# Designing a minibinder against a ricin-type beta-trefoil lectin

Our target is a ricin-type beta-trefoil lectin protein from Nonomuraea fuscirosea. The site has two parts: a largely hydrophobic helix near the start of the chain, and a neighboring surface of strands and loops. Our 90-residue binder lays its helices against both and adds a short strand alongside one of the target's.

Every structure and binding outcome we will look at is computed, not measured.

Here is the target: MNSINHREPRTDRPHVRRAVRLSAMLTLISSLVVSTGGSALASEASPSAREMAVGSRLVNGDGDTSGKCLENAGGRGGPSLQMAPCHTNAHQSWYFHQLGSGYVQIRSHDVDAADKCITSYGHGDPMRMEFCDGGDHQRWWTGRQASPGWMQLSASNPGFSVCLDVKEHGESNIVQAWECGASNQGNQLWKWHSVG

And here is the starting binder: DDDFSKKEKKNIAMALARMLVGYEGNLDGPEEKYEKTAKALKKLAKKADSFVEFVLYVIKFFKSKGVSLEDVQDMLINALILYENSDFDD

A model of the two together, with the target as the first chain:
């Protein structure tokens, strides 16, 4: 094991530079909206660079899911998904792989889940992480939004008009495919979220 | 040098298109509506010489669609977060 661990300043790492740029641009957006006639109350505080983190977690809109994040259960590339207490490990870190048509695959930053996609097996069935095959059961649309940022994630397959859903309106930790409900049904709403 | 590149602004435009299509509540035929909206926003991204200029074009465009300034701010913020949480194949 190398004996030298040197804590480097944040500015020479790509992810730190990207986070600093993101925070600066978020502040800029708030300033530009105010200058075009936006409400002063809406601009009370722009997040500082230290308070903004790239949000790679997905949280659910139901109050019973408070403090929980979407997780590839157990990590290591297994098939199960669940809601679990939020943490910083990669098996709670997600990204959208853009397909060009506006649909996405939902993939994990966990190297053990490389090339795996959130996959629907139909209404009432738990979601699984399966190898990405380009099929409609792995293609997701952001759907209708209750407000900016809160999104339904609906399967694009006409035979599977289902949403990513936390079972029993969030009381369960089971993440399933379920018929898409109203745009304000919290257990079917998802938002990008950052953890410290 | 801290500004977004032309390609980055184009990808942010695609994220904004999702925000606008979702804001309008369009679930039926979202691919066609998304394609039209994305084309319009990518044109603004190509026209803009900086991210500031792009944001100003986006504010004007979204206001013309009836989006309140508060919602425009939220959509811009969430589009950047979506952009940062996406990869894009070229």
């Amino acid at each position: 094991m190398n004996s030298i661990n040197h804590r480097e300043p944040r500015t020479d790492r790509p992810h730190v530079r990207r986070a600093v740029r993101l925070s600066a641009m978020l502040t800029l957006i708030s300033s530009l909206v105010v200058s075009t006639g936006g409400s002063a109350l809406a601009s009370e505080a722009s997040p500082s660079a230290r308070e903004m983190a790239v949000g790679s977690r997905l949280v659910n809109g139901d109050g019973d899911t408070s403090g929980k994040c979407l997780e590839n259960a157990g990590g290591r590339g297994g098939p199960s998904l669940q809601m679990a207490p939020c943490h910083t490990n990669a098996h709670q870190s997600w990204y959208f792989h853009q397909l060009g048509s506006g649909y996405v695959q939902i993939r994990s930053h966990d190297v053990d889940a490389a090339d795996k996609c959130i996959t629907s097996y139909g209404h009432g069935d738990p979601m699984r992480m399966e190898f990405c095959d380009g099929g409609d059961h792995q293609r997701w649309w952001t759907g209708r939004q209750a407000s900016p940022g809160w999104m339904q994630l609906s399967a694009s397959n006409p035979g599977f008009s289902v949403c990513l859903d936390v079972k029993e309106h969030g009381e369960s930790n089971i993440v399933q495919a379920w018929e898409c409900g109203a745009s304000n049904q919290g257990n079917q709403l998802w938002k990008w979220h950052s953890v410290g | 040098d801290d500004d977004f590149s032309k390609k980055e602004k184009k990808n942010i435009a695609m994220a904004l298109a999702r925000m606008l299509v979702g804001y309008e509540g369009n679930l039926d035929g979202p691919e066609e509506k998304y394609e039209k909206t994305a084309k319009a926003l990518k044109k603004l991204a190509k026209k803009a010489d900086s991210f500031v200029e792009f944001v100003l074009y986006v504010i004007k465009f979204f206001k013309s669609k009836g989006v309140s300034l508060e919602d425009v701010q939220d959509m811009l913020i969430n589009a950047l977060i979506l952009y940062e949480n996406s990869d894009f194949d070229d």

We compare each variant with the reference, meaning the best design up to that point.

## 1. F4L+E8Q+N85M

We begin with the binder's Phe4, resting on target Arg21 and Met25, and Glu8, which forms a salt bridge with Arg21. In the fourth helix, binder Asn85 hydrogen-bonds to the backbones of target Gly55 and Phe96 and touches Trp192.

When we evaluate F4L+E8Q+N85M for its effect on binding, the predicted call is unfavorable. Leu4 and Gln8 largely let go of Arg21, and Met85 trades the Gly55 bond for packing on target Ser56. Lost polar contacts may be the cost, but we cannot single out one mutation.

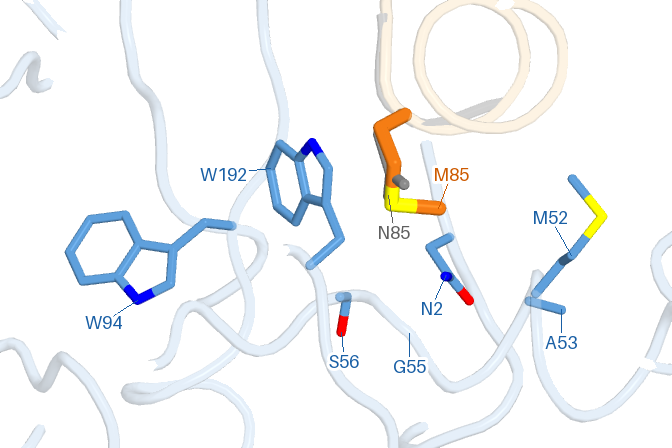
N85M near target Gly55, Ser56 and Trp192, with the old side chain gray, the new one orange and target residues blue. Each close-up shows one of several predicted models, with close polar atoms joined by dashes; the text counts only contacts that most of the models share.

## 2. A15V+D89T

Ala15, in the binder's first helix, has no lasting contact with the target. Asp89, in its tail, hydrogen-bonds to target His97.

Bottom line on A15V+D89T: improved predicted binding, so this becomes our reference. Val15 just grazes target Gln98, and Thr89 packs against His97 in place of the hydrogen bond. A little more nonpolar surface may help, though either mutation could be responsible.

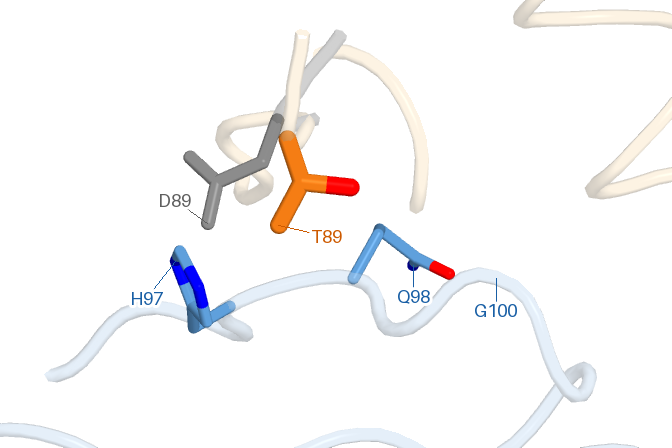
D89T beside target His97, Gln98 and Gly100.

## 3. G29A

Gly29 sits in the loop before the binder's second helix, only brushing target Tyr103 and Trp141.

With G29A applied, binding is predicted to be reduced. Yet Ala29 packs on Trp141 and makes a backbone hydrogen bond to Tyr103, so the contacts do not explain the result. We keep glycine.

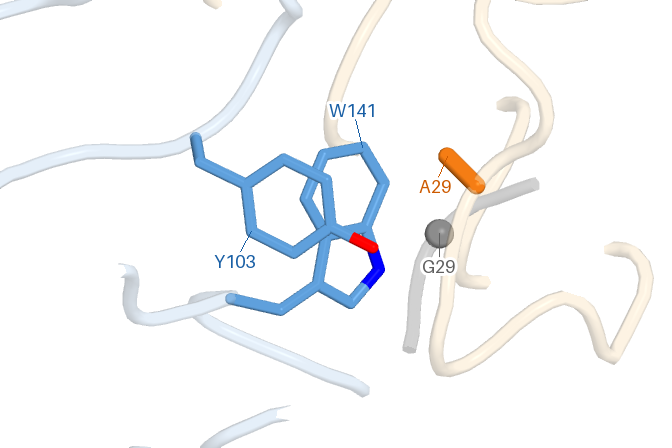
G29A next to target Tyr103 and Trp141.

## 4. V52Y

In the binder's third helix, Val52 lies against Leu28 and Leu32 of the target helix.

The V52Y variant shows essentially unchanged predicted binding, and the reference stands. Tyr52 meets the same leucines, which suggests that there is room for a ring here but little to gain from one.

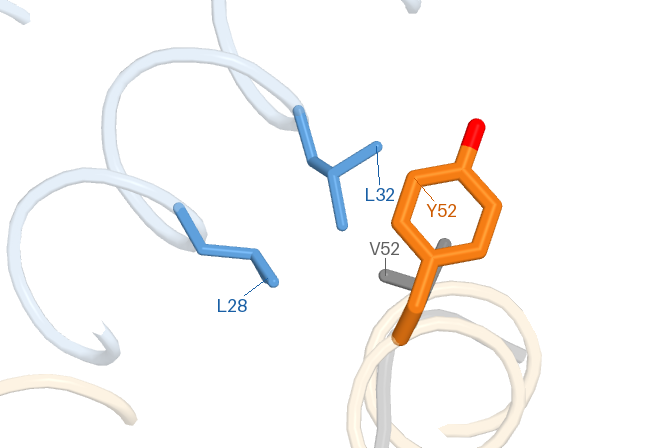
V52Y against target Leu28 and Leu32.

## 5. L69V+S86H

Leu69, in the binder's fourth helix, touches target Gly38. Ser86, on its short strand, contacts target Phe96 and hydrogen-bonds to Gln98.

We assess L69V+S86H, and the computed verdict on binding is unfavorable. Val69 still reaches Gly38, but His86 keeps only Phe96, while binder Met14 and Tyr34 pick up bonds to Gln98. The bulkier histidine may disturb the arrangement there, although Val69 could contribute too.

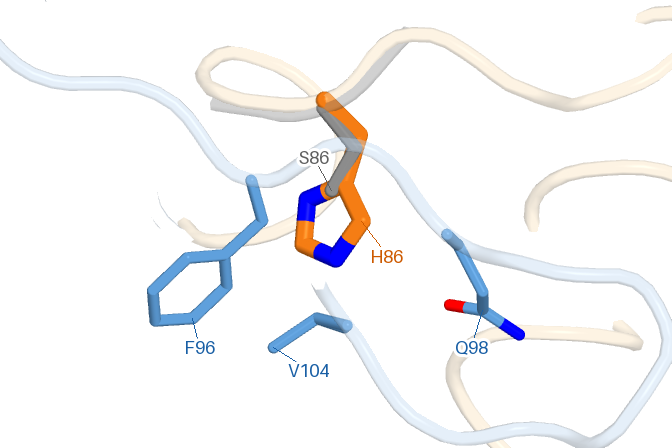
S86H among target Phe96, Gln98 and Val104.

## 6. R18Q

Now consider the binder's Arg18, in its first helix. It hydrogen-bonds to target Gln98 and the Gly102 backbone, and packs on Gly102 and Trp141.

Bottom line on R18Q: greatly improved predicted binding, and we carry it forward. Gln18 gives up the packing but keeps the hydrogen bonds. My inference is that this largely uncharged spot suits a smaller, neutral amide, which satisfies the same partners without the cost of partly burying a charge.

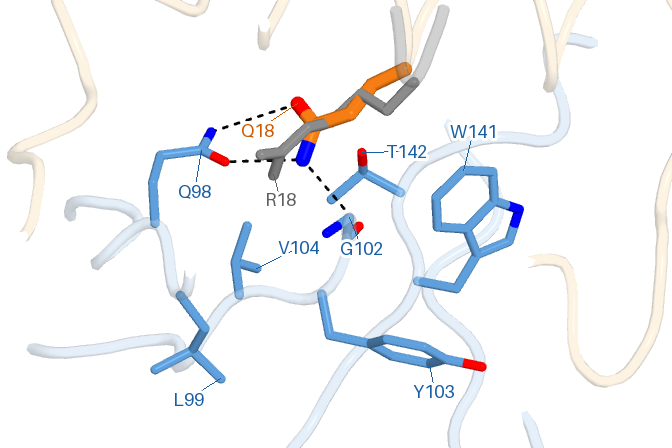
R18Q with target Gln98, Gly102, Trp141 and Thr142.

## 7. D87E

The binder's Asp87 pairs its backbone with target Phe96 and Gln98, packs on Tyr95 and His97, and hydrogen-bonds to His97.

With D87E applied, binding is expected to be maintained, so aspartate stays. Glu87 loses His97 but retains Tyr95 and the strand pairing. That backbone pairing probably matters more than the exact reach of the acid.

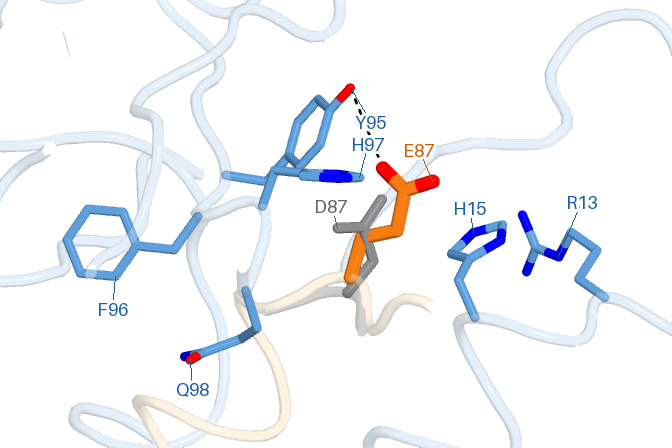
D87E alongside target Tyr95, Phe96, His97 and Gln98.

## 8. E8V+Y23S+V52Y

On the binder, Glu8 forms its salt bridge with target Arg21, Tyr23 in the first helix skims target Gly143, and Val52 rests on target Leu28 and Leu32.

The E8V+Y23S+V52Y variant shows about the same modelled binding, and we do not adopt it. Val8 only grazes target Met25, Ser23 has no stable partner, and Tyr52 keeps the leucines. So the salt bridge appears dispensable, at least in this combination.

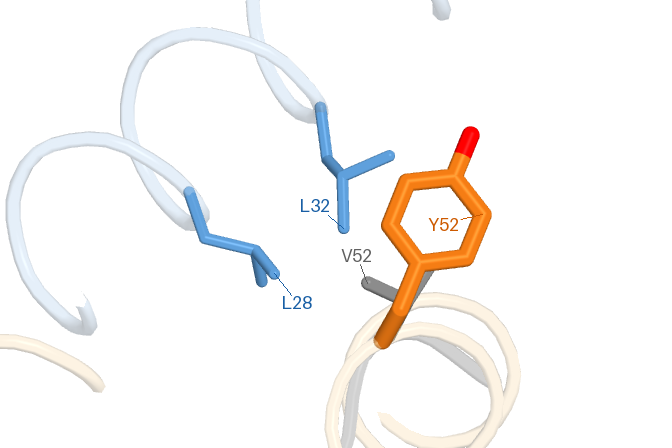
V52Y beside Leu28 and Leu32 of the target helix.

## 9. F88V

Phe88, at the end of the binder's strand, packs against target Gln98.

Put to the same evaluation, F88V draws a strongly unfavorable binding prediction, and we keep phenylalanine. Val88 still touches Gln98, but binder Gln18 shifts from target Gly102 toward Trp141 and Thr142, and binder Asp87 loses its bond to target His97. The broad ring plausibly covers Gln98 and steadies the surrounding network in a way valine cannot.

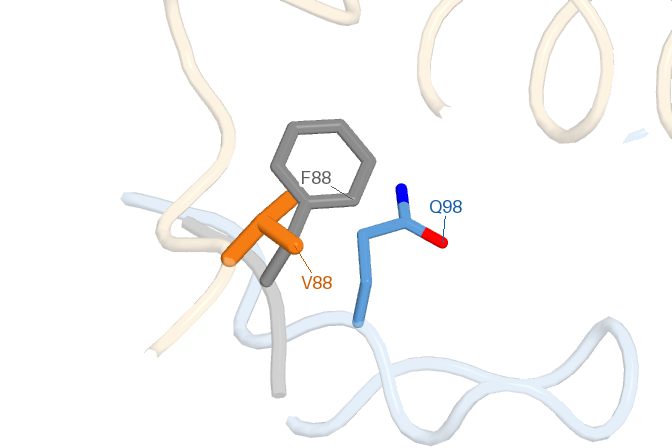
F88V next to target Gln98.

## 10. D2N+E8I+D74E

The binder's Asp2 makes only glancing contact with target Arg21 and Met25, while Glu8 pairs with that arginine. Asp74, in the fourth helix, lies on target Pro148.

Bottom line on D2N+E8I+D74E: predicted binding is largely unaffected, as is our reference. Asn2 loses touch, Ile8 only brushes Arg21 and Met25, and Glu74 stays on Pro148. Again the salt bridge goes without evident penalty, perhaps because it lies at the rim of the interface.

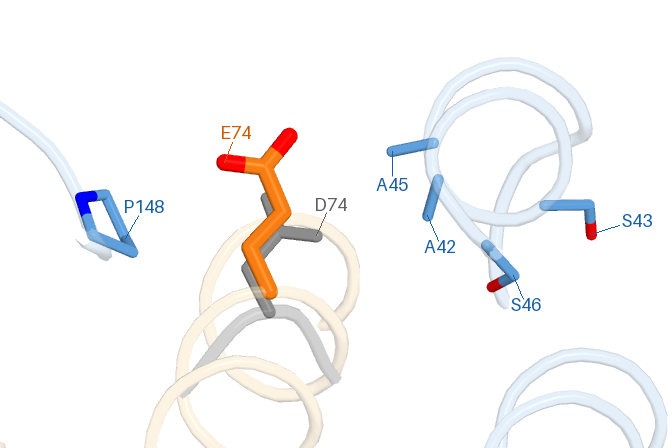
D74E near target Ala42, Ser46 and Pro148.

## 11. N26S+G29A+D74E

In the binder's loop, Asn26 lightly touches target Trp141 and Arg144, and Gly29 skims target Tyr103. Binder Asp74 packs on target Pro148.

With N26S+G29A+D74E applied, the model has binding roughly maintained, and we move on without it. Neither Ser26 nor Ala29 holds a contact, and Glu74 keeps Pro148. Notice that G29A alone lowered predicted binding on an earlier reference, so its effect seems to depend on context.

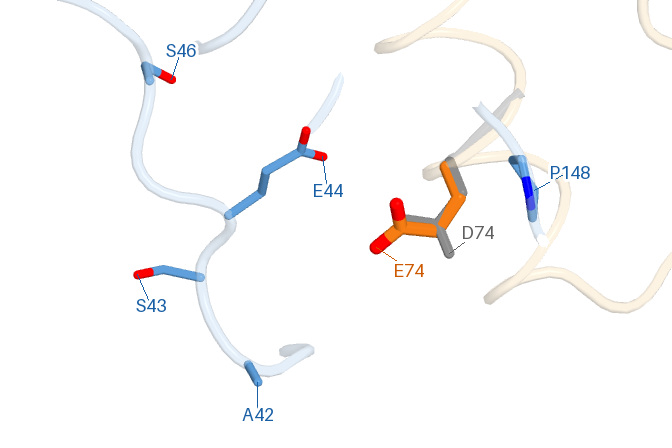
D74E with target Ser43, Glu44, Ser46 and Pro148.

## 12. Q18Y+Q73F

The binder's Gln18 hydrogen-bonds to target Gln98 and the Gly102 backbone. Its Gln73, in the fourth helix, hydrogen-bonds to target Ser30 and packs on Val33.

The Q18Y+Q73F variant shows poorer predicted binding, so both glutamines remain. Tyr18 keeps the Gln98 bond, bonds to the target's Tyr103 backbone and packs widely, including on Val104 and Trp141. Phe73 loses Ser30 and settles on target Leu32 and Val33, which binder Ile59 no longer reaches. Either ring may crowd its site; we cannot tell which matters.

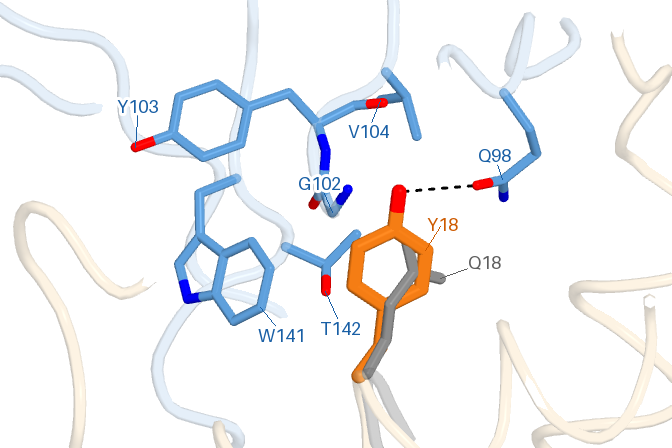
Q18Y amid target Gln98, Gly102, Tyr103, Val104 and Trp141.

## 13. I81V

Ile81, in the binder's fourth helix, sits against target Met52 and Trp192.

We evaluate I81V, and the predicted effect on binding is neutral, leaving isoleucine in place. Val81 reaches the same partners, so the shorter branched side chain seems sufficient for this hydrophobic patch.

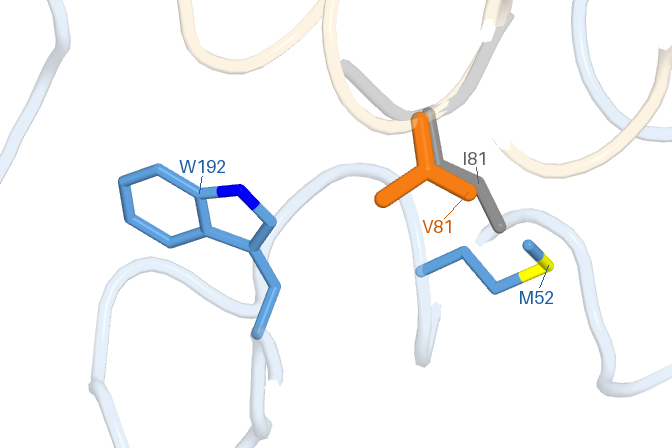
I81V against target Met52 and Trp192.

## 14. L82E+S86N

Next along that helix, binder Leu82 packs on target Phe96, while binder Ser86 touches and hydrogen-bonds to target Gln98.

Bottom line on L82E+S86N: poorer computed binding, and the reference holds. Glu82 leaves Phe96 for target Trp192, whereas Asn86 preserves the Gln98 bond and touches Phe96. A charge among aromatic rings is a plausible cost, but Asn86 may also be too large.

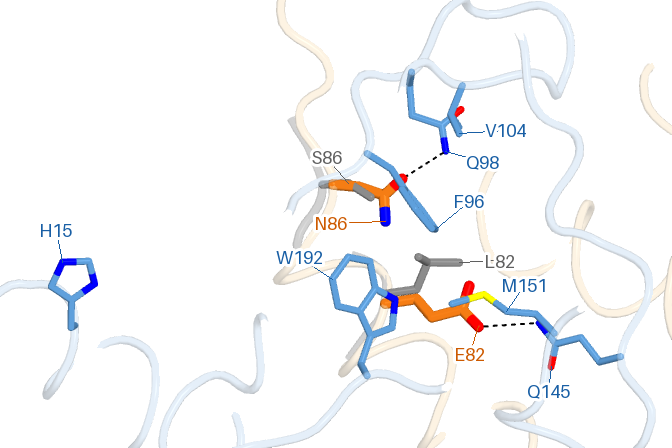
L82E+S86N near target Phe96, Gln98, Met151 and Trp192.

## 15. I59E+L80A

Both of these binder residues face the target helix. Ile59, from the third helix, contacts Leu32 and Val33, and Leu80, from the fourth, contacts Leu22, Met25, Leu26 and Ile29.

With I59E+L80A applied, binding is predicted to hold about level, and we retain the reference. Glu59 hardly reaches Leu32, and Ala80 keeps only Met25. That is a lot of hydrophobic packing to lose, and the contacts do not tell us why it is tolerated.

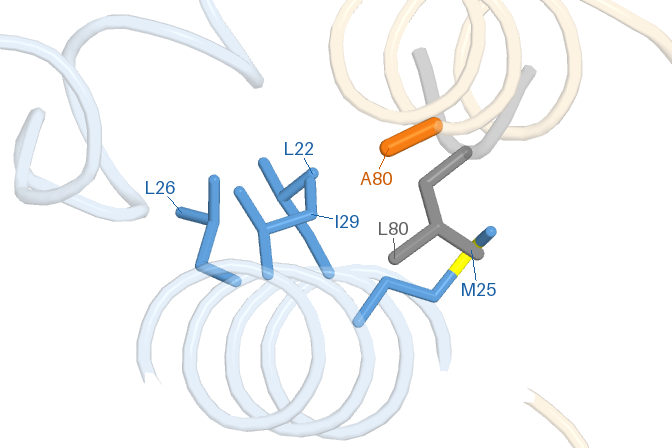
L80A facing target Leu22, Met25, Leu26 and Ile29.

## 16. F4P+N78V+L82M

The binder's Phe4 lies on target Arg21 and Met25. In its fourth helix, Asn78 touches target Gly149 and Leu82 touches target Phe96.

The F4P+N78V+L82M variant shows better predicted binding and becomes the reference. Pro4 keeps Met25, Val78 adds target Pro148, and Met82 adds target Thr142. Binder Gln18 also gains target Trp141 and Thr142. Broader nonpolar packing from the fourth helix may explain the improvement, though the mutations are not tested separately.

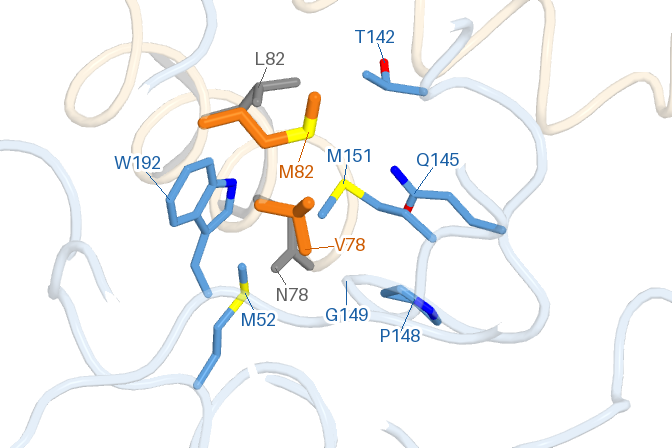
N78V+L82M near target Thr142, Pro148, Gly149 and Trp192.

## What this target wants from a binder

Our best design carries F4P+A15V+R18Q+N78V+L82M+D89T. It has a confidently modelled interface and far better predicted binding than the start.

Here is its sequence: DDDPSKKEKKNIAMVLAQMLVGYEGNLDGPEEKYEKTAKALKKLAKKADSFVEFVLYVIKFFKSKGVSLEDVQDMLIVALIMYENSDFTD

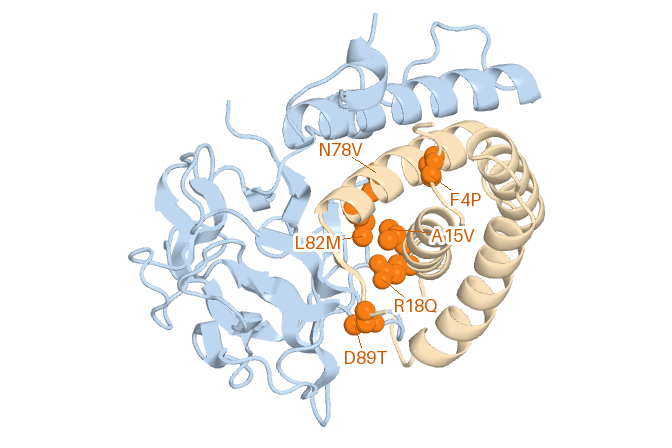
The whole final complex, with the target pale blue, the binder pale orange and side chains that differ from the start as orange spheres.

The clearest lessons center on target Gln98. The predictions favor a neutral glutamine at binder position 18, bonding to Gln98 and the Gly102 backbone, and a phenylalanine at 88 packing on Gln98. Between the chains, binder residues 85 and 87 pair with the target strand's backbone. Asn85 and a small Ser86 are the safer choices, although their replacements appear only in combinations.

Nearby, the predictions favor nonpolar side chains at binder positions 78, 81 and 82, against target Pro148, Trp192 and Phe96. Val15 and Thr89 earn support only as a pair. Hydrophobic residues on the binder's third and fourth helices cover the target helix, yet positions 52, 59 and 80 tolerate the changes tried, and the Glu8 salt bridge looks optional.

Above all, the predictions argue against arginine at binder position 18 and against shrinking Phe88 to valine. More tentatively, they discourage a charge at 82, alanine at 29, and aromatic rings at 18 and 73 together.